Substitutions in an antibody Fv modelled against L-rhamnose mutarotase

The starting design was an antibody Fv of 227 residues, seated on a largely helical surface of L-rhamnose mutarotase from Pseudomonadota. All structures and binding effects described here were computed rather than measured, and may be mistaken.

Target sequence: MKTFVRILDLKDDDRLIEEYKRHHKAVWPQVIQSLRKTGVIDMNIYAFGNRLVMLLATEDEYQPEDAFQQYLSFDPACVEWEEKMGQYQQPVPGAPPGAKWVSMECCFSLSDYQ

Starting design: VH: QVQLVQSGAEVKKPGSSVKVSCKASGGSSFGSLFIISWVRQAPGQGLEWMGGILPILDVKNYAQKFQGRVTITADESTSTAYMELSSLRSEDTAVYYCARHELRGWPDVWGQGTTVTVSS VL: DIQMTQSPSSVSTSVGDRVTITCRASQDIFIFLAWYQQKPGKAPKLLIYDADKLQSGVPSRFSGSGSGTDFTLTISTLQPEDFATYYCQQKYDTPPTFGGGTKVDIK

Here is the predicted structure of the unmutated complex.
């Protein structure tokens, strides 16, 4: 099992933030099914203000470089979903050009000690 | 700098089909997550979205009005998208535009347009 | 489908005038609206995206405002090259529908 932590911002507008959260209370079934086909075991998205943090758990075979394109290829609804959600989103400060979710570096792991 | 160049004007009879091409050149070919959309404009009328394609993955979406009559395809090796409209009628007389946008963006690059005239 | 209603359908005006064009959505589209300029025989050109963001290379005399259902494009000081037809487009829902257009003519 692999784990990833990723960050993304929403546009800093309270109505847009709440509408984004509302969409994620009833995610389209095709999106859920396609995420699982890429090897996602679990995904949790947390919000503080306009900052999102995703905790991602995946199968060992999961390929982070290919997963987004694979996900989009499984059902046209995924492209529509990502276009719709993309309108709420903006890059975090310092993100590489064209980046969406940016992976966070693990800078401390308690399990490395002892 | 991305440019979209479309095929030339066409004159068609009712009941026939037309296939319009849209070639991307310059700084970005079809190797990225860009969508090519097709939009038409009848003489003296407004703009109407017909559908689009994500060429790198061959994922398509069509406006319900055109489902069953429109086919949108892409050839990655030539960086060319195609729109084919079948069972043509006189009301299909229009200028057909292709446009490109990023997955999260708005159409910011447009082809020059292709005039299709359907007359009996 | 989300209907986009533009008004006025045309306006006759003079260089230097302030021009205001409106677009109304049939439902809440938040800020997911763009404005385009189209000259005769030419493809549309993106001016404003996400209701109020100016596209790169577009003069600052163009501005957009609004959210929800009511949106406005403003040309603060009309220039000779601004005589064109203007369209709004929503992208909140598929199909991404356009308004009927507003033709800006020289008086």
């Amino acid at each position: 099992m692999k784990t990833f932590v990723r960050i993304l911002d929403l546009k800093d507008d309270d109505r847009l933030i709440e509408e984004y959260k509302r969409h994620h209370k009833a995610v389209w079934p095709q999106v859920i099914q396609s995420l699982r086909k890429t090897g996602v075991i679990d995904m949790n998205i947390y919000a503080f203000g306009n900052r999102l943090v995703m905790l991602l758990a995946t199968e060992d075979e999961y390929q982070p470089e290919d997963a987004f394109q694979q996900y989009l290829s499984f059902d046209p609804a995924c492209v529509e979903w990502e276009e719709k959600m993309g309108q709420y989103q903006q890059p975090v400060p310092g993100a590489p050009p064209g980046a969406k979710w940016v992976s966070m570096e693990c800078c401390f792991s308690l399990s490395d000690y002892q | 700098q991305v440019q979209l160049v479309q095929s030339g004007a066409e004159v068609k009879k009712p009941g026939s089909s037309v296939k319009v091409s849209c070639k991307a050149s310059g700084g970005s070919s079809f190797g990225s997550l860009f969508i090519i959309s097709w939009v038409r404009q009848a003489p003296g009328q407004g703009l109407e979205w017909m559908g689009g394609i994500l060429p790198i993955l061959d994922v398509k979406n069509y406006a319900q009005k055109f489902q069953g009559r429109v086919t949108i395809t892409a050839d990655e090796s030539t960086s060319t998208a195609y729109m084919e409209l079948s069972s043509l009628r006189s009301e299909d007389t229009a200028v057909y535009y292709c446009a490109r946008h990023e997955l999260r963006g708005w159409p910011d690059v447009w082809g020059q347009g292709t005039t299709v005239t359907v007359s009996s | 489908d989300i209907q986009m209603t533009q008004s006025p359908s045309s306006v006759s005006t003079s260089v230097g005038d302030r021009v205001t064009i409106t677009c109304r959505a049939s439902q809440d589209i938040f800020i997911f609206l763009a404005w385009y300029q189209q000259k005769p025989g030419k493809a549309p050109k993106l001016l404003i995206y996400d209701a109020d963001k100016l596209q790169s290379g577009v003069p600052s005399r163009f501005s957009g405002s609004g959210s929800g259902t009511d949106f406005t494009l403003t040309i603060s000081t009309l220039q000779p090259e601004d005589f064109a037809t203007y369209y709004c487009q929503q992208k909140y829902d598929t199909p991404p529908t356009f308004g009927g257009g507003t033709k800006v003519d020289i008086k």

Binder residues carry the prefix VH or VL and are numbered sequentially along each chain; residues without a prefix belong to the target. VH Leu33, VH Leu57, VH Val59 and VH Leu103 covered the stretch from Phe68 to Val79, while VH Ile35 met Glu83 and VH Arg104 lay against Gly86 and Lys100. VL Phe30, VL Ile31 and VL Phe32 gathered around Leu16. VL Asp28, VL Asp50 and VL Asp93 formed salt bridges with Arg15, Lys11 and Lys84, respectively. Each mutant was made from, and compared with, the best design so far, termed the incumbent.

1. The mutant VH Arg104Ala was predicted to be strongly affinity-enhancing. In CDR-H3, the arginine had held its positive charge close to that of Lys100. Alanine kept the contact with Gly86, rested against Glu83 and made a backbone hydrogen bond to it, while VL Lys91 gained a salt bridge to the same glutamate. Relief of charge repulsion and a closer fit of the loop probably both contributed. This mutant became the incumbent.

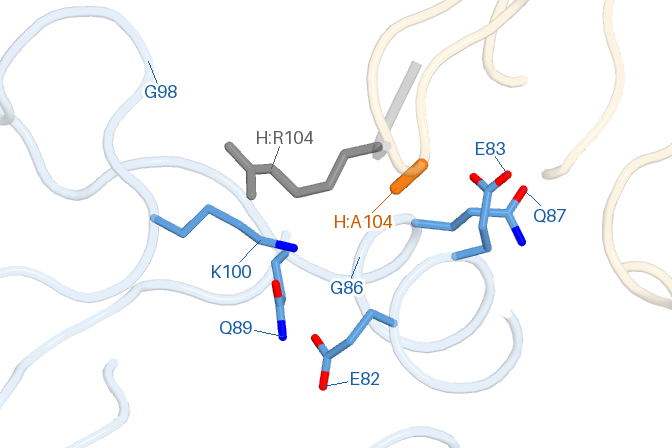
VH Arg104Ala, with the old side chain in gray, the new one in orange and target residues, including Glu83, Gly86 and Lys100, in blue. Dashes in these pictures mark polar contacts in a single prediction; the text counts only contacts that most of the models share.

2. Applied together, VH Leu103Tyr, VL Phe30Tyr and VL Tyr92Ser were predicted to be highly detrimental to binding. Previously, VH Leu103 had contacted Phe68 and Glu83, VL Phe30 had covered Arg15, Leu16 and Glu19, and VL Tyr92 had hydrogen-bonded to Glu19. The mutant could not be placed reliably on the target, so crowding by the new CDR-H3 ring and loss of the Glu19 bond remained conjectures.

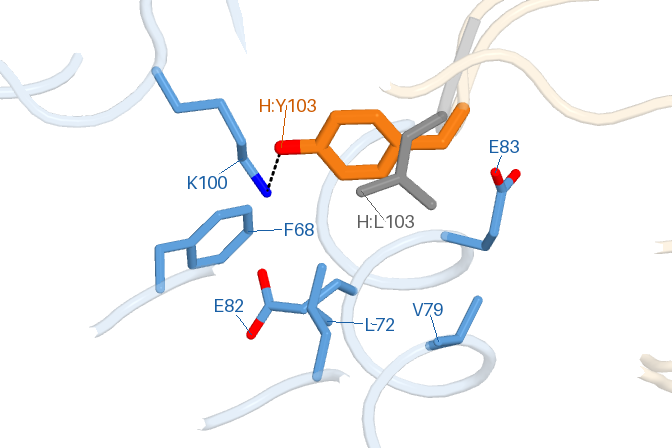
The site of VH Leu103Tyr, with target Phe68, Leu72, Val79 and Glu83.

3. The combination of VH Glu102Gln, VL Phe30Leu and VL Asp50Ile was expected to leave the Fv less able to bind. VH residue 102 only grazed Glu83 in either form. VL Leu30 kept Glu19 but exchanged Arg15 and Leu16 for Tyr88, and the isoleucine in CDR-L2 could not maintain the salt bridge to Lys11. That loss plausibly outweighed a new hydrogen bond from VL Ser67 to Arg15 and new packing of VL Thr94 against Glu80.

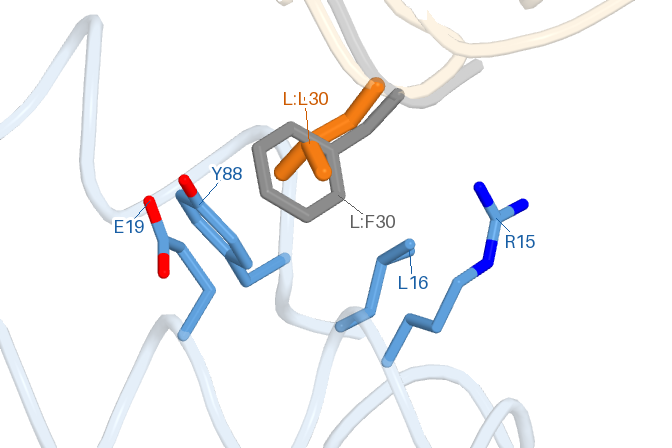
VL Phe30Leu beside target Arg15, Leu16, Glu19 and Tyr88.

4. VH His101Lys, VH Ala104Gly and VL Phe30Leu left the Fv, as modelled, about as good a binder as before. The lysine in CDR-H3 replaced a hydrogen bond to Glu83 with a salt bridge, while VL Lys91 gave up its own bridge and engaged Gln87. Glycine retained the backbone bond to Glu83 but lost alanine's packing, and VL Leu30 lay against Leu16, Glu19 and Tyr88. Gains and losses may have cancelled, and the incumbent was retained.

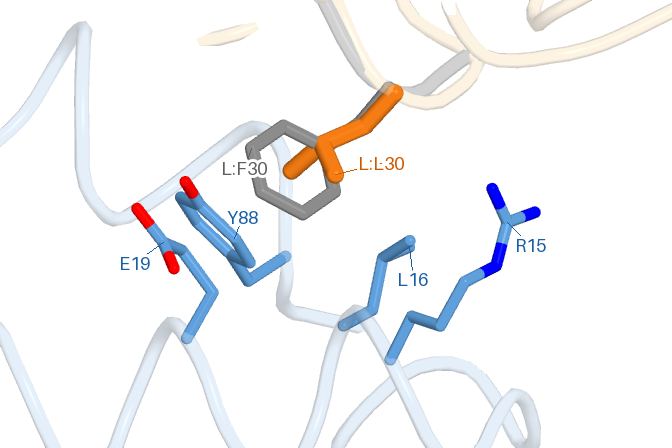
VL Phe30Leu, with Arg15, Leu16, Glu19 and Tyr88 drawn from the target.

5. The mutant carrying VH Ala104Arg, VL Phe30Gly and VL Thr94Leu was computed to be strongly affinity-lowering. No dependable model of the complex emerged. The substitutions restored the arginine that had sat near Lys100 and removed the side chain covering Arg15, Leu16 and Glu19, either of which could have been costly. VL Thr94 had been only marginally in contact with Glu80.

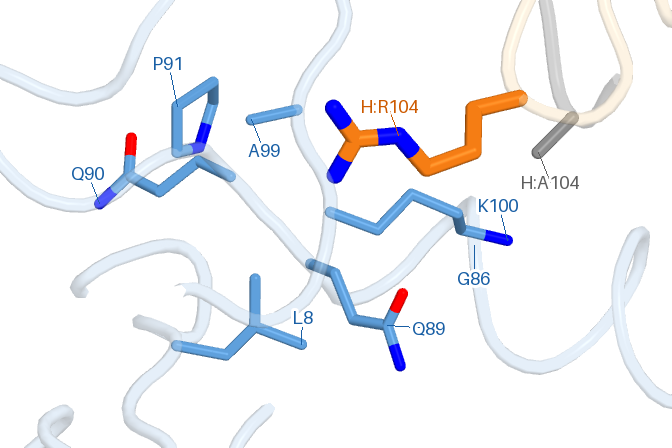
The site of VH Ala104Arg, with target Gly86, Gln89 and Lys100.

6. Applied to the incumbent, VH His101Lys, VL Phe30Leu and VL Lys53Thr were predicted to be beneficial for binding. As in mutant 4, VH Lys101 paired with Glu83, VL Lys91 shifted to Gln87, and VL Leu30 reached Tyr88 while keeping Leu16 and Glu19. This time VH Ala104 was preserved, and its packing may explain the better result. VL residue 53 made no persistent contact in either form, although an indirect effect of removing its charge could not be excluded. All three substitutions were carried forward.

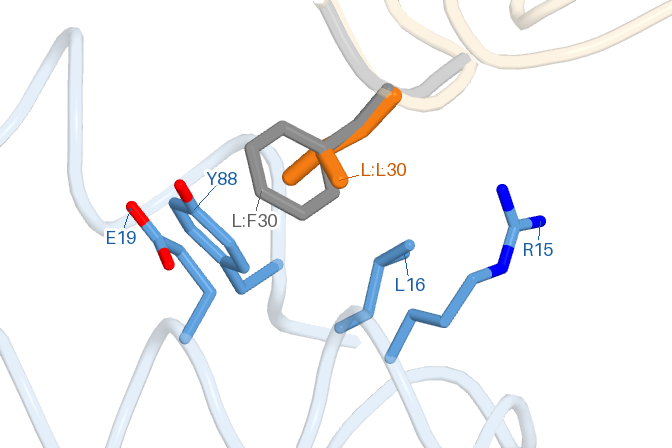
Target Arg15, Leu16, Glu19 and Tyr88 around VL Phe30Leu.

7. The mutant with VH Ala104Gly, VL Leu30Phe and VL Thr94Ser was expected to be less able to bind the target. Glycine again lost the packing against Glu83 and Gly86, the restored phenylalanine traded Tyr88 for Arg15, and serine gave up a faint contact with Glu80. The result was consistent with a preference for VH Ala104 and VL Leu30, though it isolated neither.

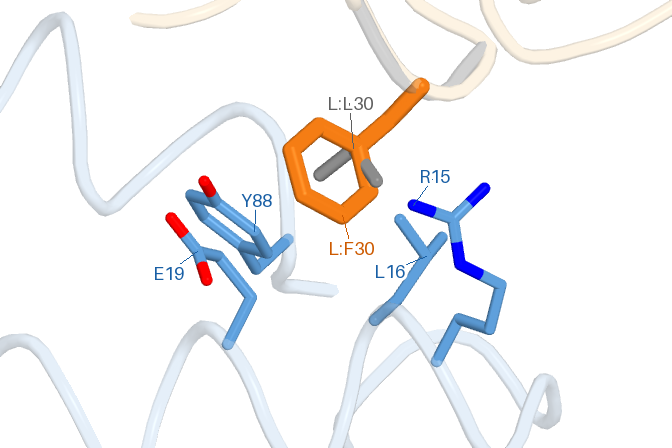
VL Leu30Phe beside target Arg15, Leu16, Glu19 and Tyr88.

8. VL Phe32Thr alone left the Fv a far weaker binder in the prediction. The CDR-L1 ring had spanned Leu16, Gln87 and Tyr88, whereas threonine scarcely reached Gln87. The effect spread to the other chain, where VH Leu33 and VH Leu57 lost Gln69 and VH Ile35 lost Glu83. A broad nonpolar side chain here therefore appeared to steady the seating of the whole Fv.

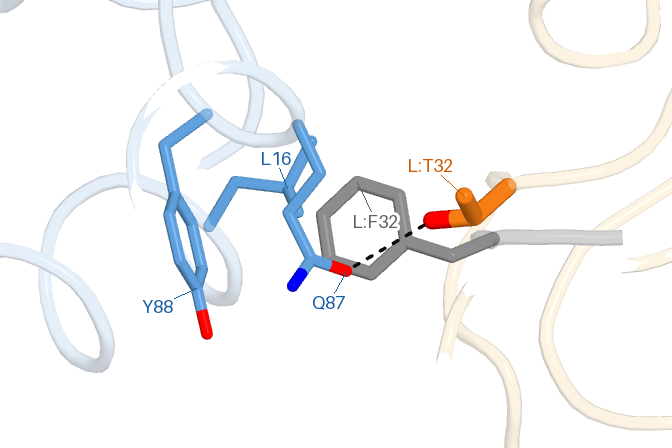
VL Phe32Thr with target Leu16, Gln87 and Tyr88.

9. The mutant VH Leu57Tyr was predicted to be affinity-lowering. In CDR-H2, tyrosine kept leucine's contacts with Gln69 and Leu72 and added Ser73, while VH Leu33 lost Gln69. These small changes did not clearly explain the decline; the larger, more polar ring may have suited this helical surface less well than an aliphatic side chain.

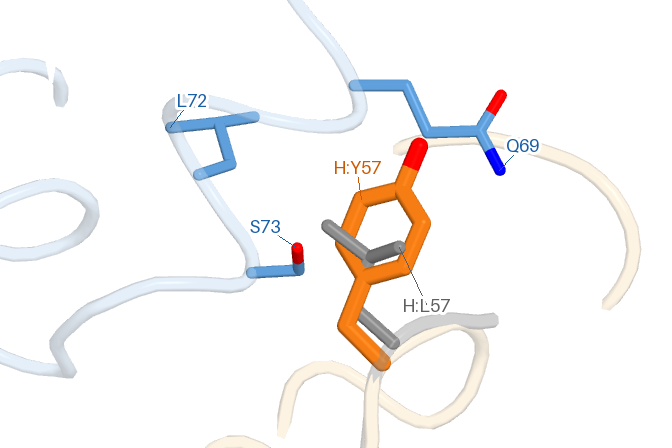
VH Leu57Tyr with target Gln69, Leu72 and Ser73.

10. Introduced together, VH Leu103Asp, VH Ala104Arg and VL Phe32Tyr were predicted to be severely detrimental to binding. The position of the Fv was too uncertain for new contacts to be assigned. A carboxylate replaced the leucine beside Phe68, arginine returned to its former site near Lys100, and a hydroxyl was added to the ring that had met Leu16 and Tyr88. Each was a plausible liability, but their effects could not be separated.

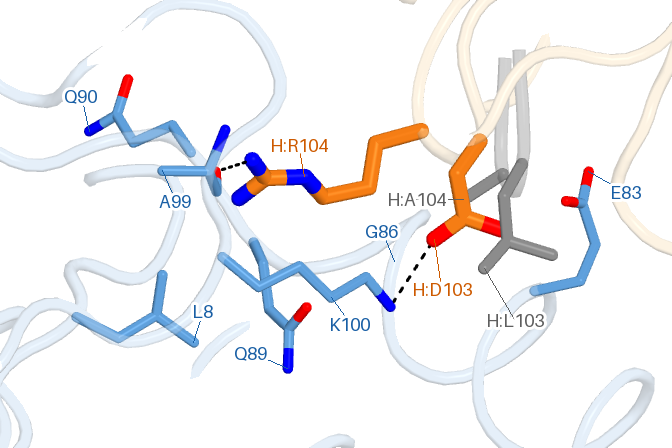
The sites of VH Ala104Arg and VH Leu103Asp, with target Glu83, Gly86 and Lys100.

11. VH Leu57Phe, VH Leu103Ile and VL Phe32Arg were expected to leave the Fv much less able to bind. The binder adopted a different pose. VH Phe57 left Gln69 and Leu72 for Val79, VH Ile103 left Phe68 and Glu83 for Val79 and Glu80, and VL Arg32 lay against Trp28 and paired with Glu80. Given mutant 8, loss of VL Phe32 was a likely contributor, since a charged side chain is a poor match for the patch at Leu16 and Tyr88.

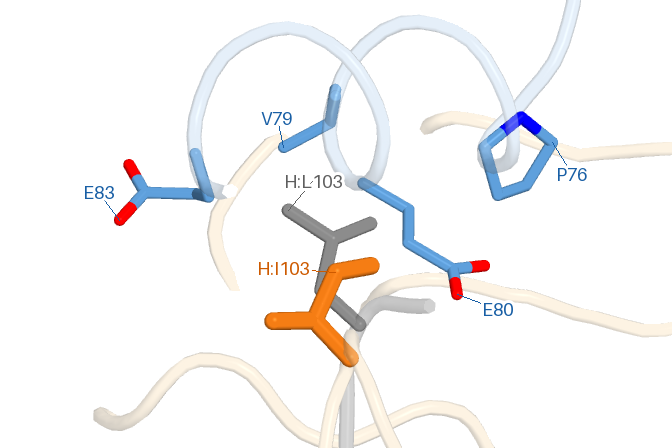
VH Leu103Ile near target Pro76, Val79, Glu80 and Glu83, with the earlier binder superimposed on the mutant's pose.

12. VH Val59Thr, VH Lys101Arg and VL Leu30Gly left a binder that was computed to be far weaker. Threonine kept Val79 but lost Pro76, and arginine preserved the salt bridge to Glu83. Glycine abandoned Leu16, Glu19 and Tyr88, and nearby VL Phe32 also lost Leu16. Erosion of this CDR-L1 cluster seemed the likeliest cause, for which new CDR-H2 contacts with Gln69 and Ser73 did not compensate.

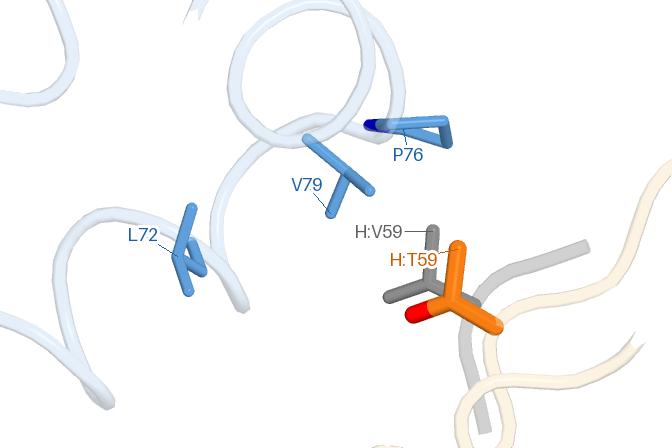
VH Val59Thr with target Leu72, Pro76 and Val79.

13. The mutant combining VH Leu103Phe, VH Ala104Val and VL Tyr92Lys was modelled as strongly affinity-lowering. Phenylalanine spread across Leu72, Val79, Glu82 and Glu83 but no longer met Phe68, and valine lost the backbone bond to Glu83. In CDR-L3, the new lysine kept the backbone bond to Lys84 but not the hydrogen bond to Glu19, and VL Lys91 lost a hydrogen bond to Gln87. Extra bulk in CDR-H3 and a new bond from VL Thr94 to Glu80 apparently could not replace these interactions.

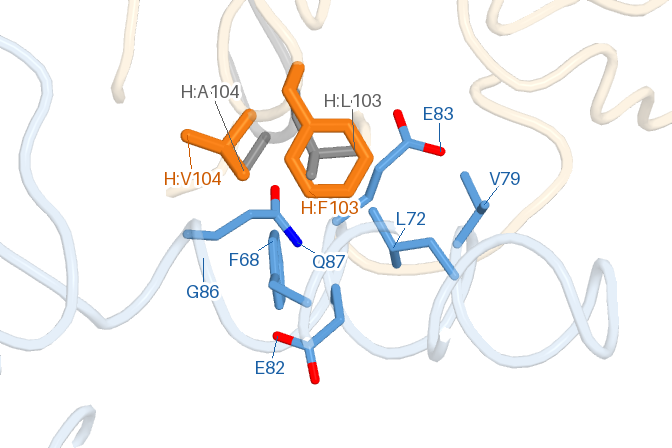
VH Leu103Phe and VH Ala104Val with target Phe68, Leu72, Val79, Glu83 and Gly86.

14. Applied to the incumbent, VH Leu57Ile, VH Lys60Ala and VL Asp50Glu were predicted to benefit binding. Isoleucine added Ser73 to Gln69 and Leu72 while VH Leu33 lost Gln69, but the same had happened with tyrosine, so these contacts did not explain the gain. VH residue 60 remained at the fringe of Pro76, and glutamate kept the salt bridge to Lys11. A better aliphatic fit, the longer reach of the acid or removal of a peripheral charge might have helped. All three substitutions were kept.

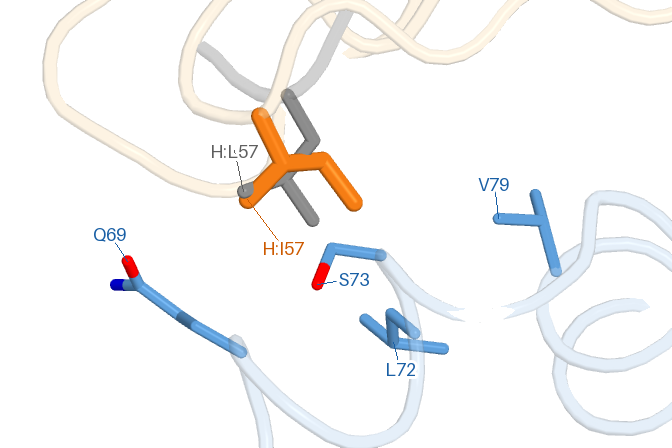
VH Leu57Ile with target Gln69, Leu72, Ser73 and Val79.

Mutant 14 was the best design overall, with a confidently modelled interface and far better predicted binding than the start. It carried VH Leu57Ile, VH Lys60Ala, VH His101Lys, VH Arg104Ala, VL Phe30Leu, VL Asp50Glu and VL Lys53Thr.

Final design: VH: QVQLVQSGAEVKKPGSSVKVSCKASGGSSFGSLFIISWVRQAPGQGLEWMGGILPIIDVANYAQKFQGRVTITADESTSTAYMELSSLRSEDTAVYYCARKELAGWPDVWGQGTTVTVSS VL: DIQMTQSPSSVSTSVGDRVTITCRASQDILIFLAWYQQKPGKAPKLLIYEADTLQSGVPSRFSGSGSGTDFTLTISTLQPEDFATYYCQQKYDTPPTFGGGTKVDIK

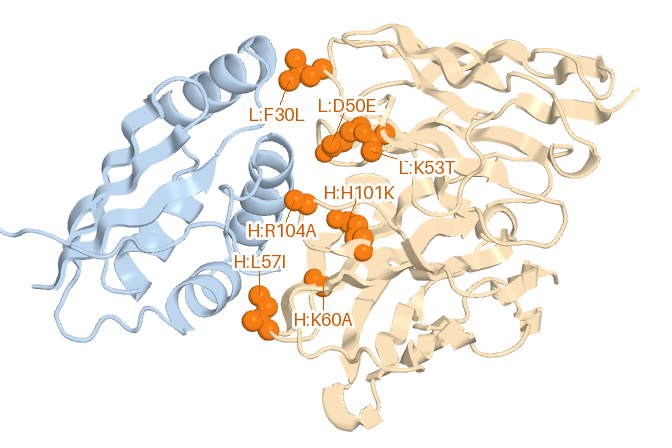
The final complex, with the target in pale blue, the binder in pale orange and side chains that differ from the start as orange spheres.

The clearest predicted preferences came from single substitutions: a small, uncharged alanine rather than arginine at VH 104, against Glu83 and Gly86; phenylalanine rather than threonine at VL 32, across Leu16, Gln87 and Tyr88; and an aliphatic residue rather than tyrosine at VH 57, on Gln69 and Leu72. Combined substitutions more tentatively favored leucine at VL 30 and VH 103, valine at VH 59, lysine at VH 101 opposite Glu83, an acid at VL 50 opposite Lys11, and tyrosine at VL 92 to bond with Glu19. The predictions thus favored a binder that covered both nonpolar patches, around Leu16 and Phe68, and complemented the charges beside them. They disfavored positive charge near Lys100, added bulk at VH 103 and VH 104, and small or charged replacements for the hydrophobic side chains of CDR-L1.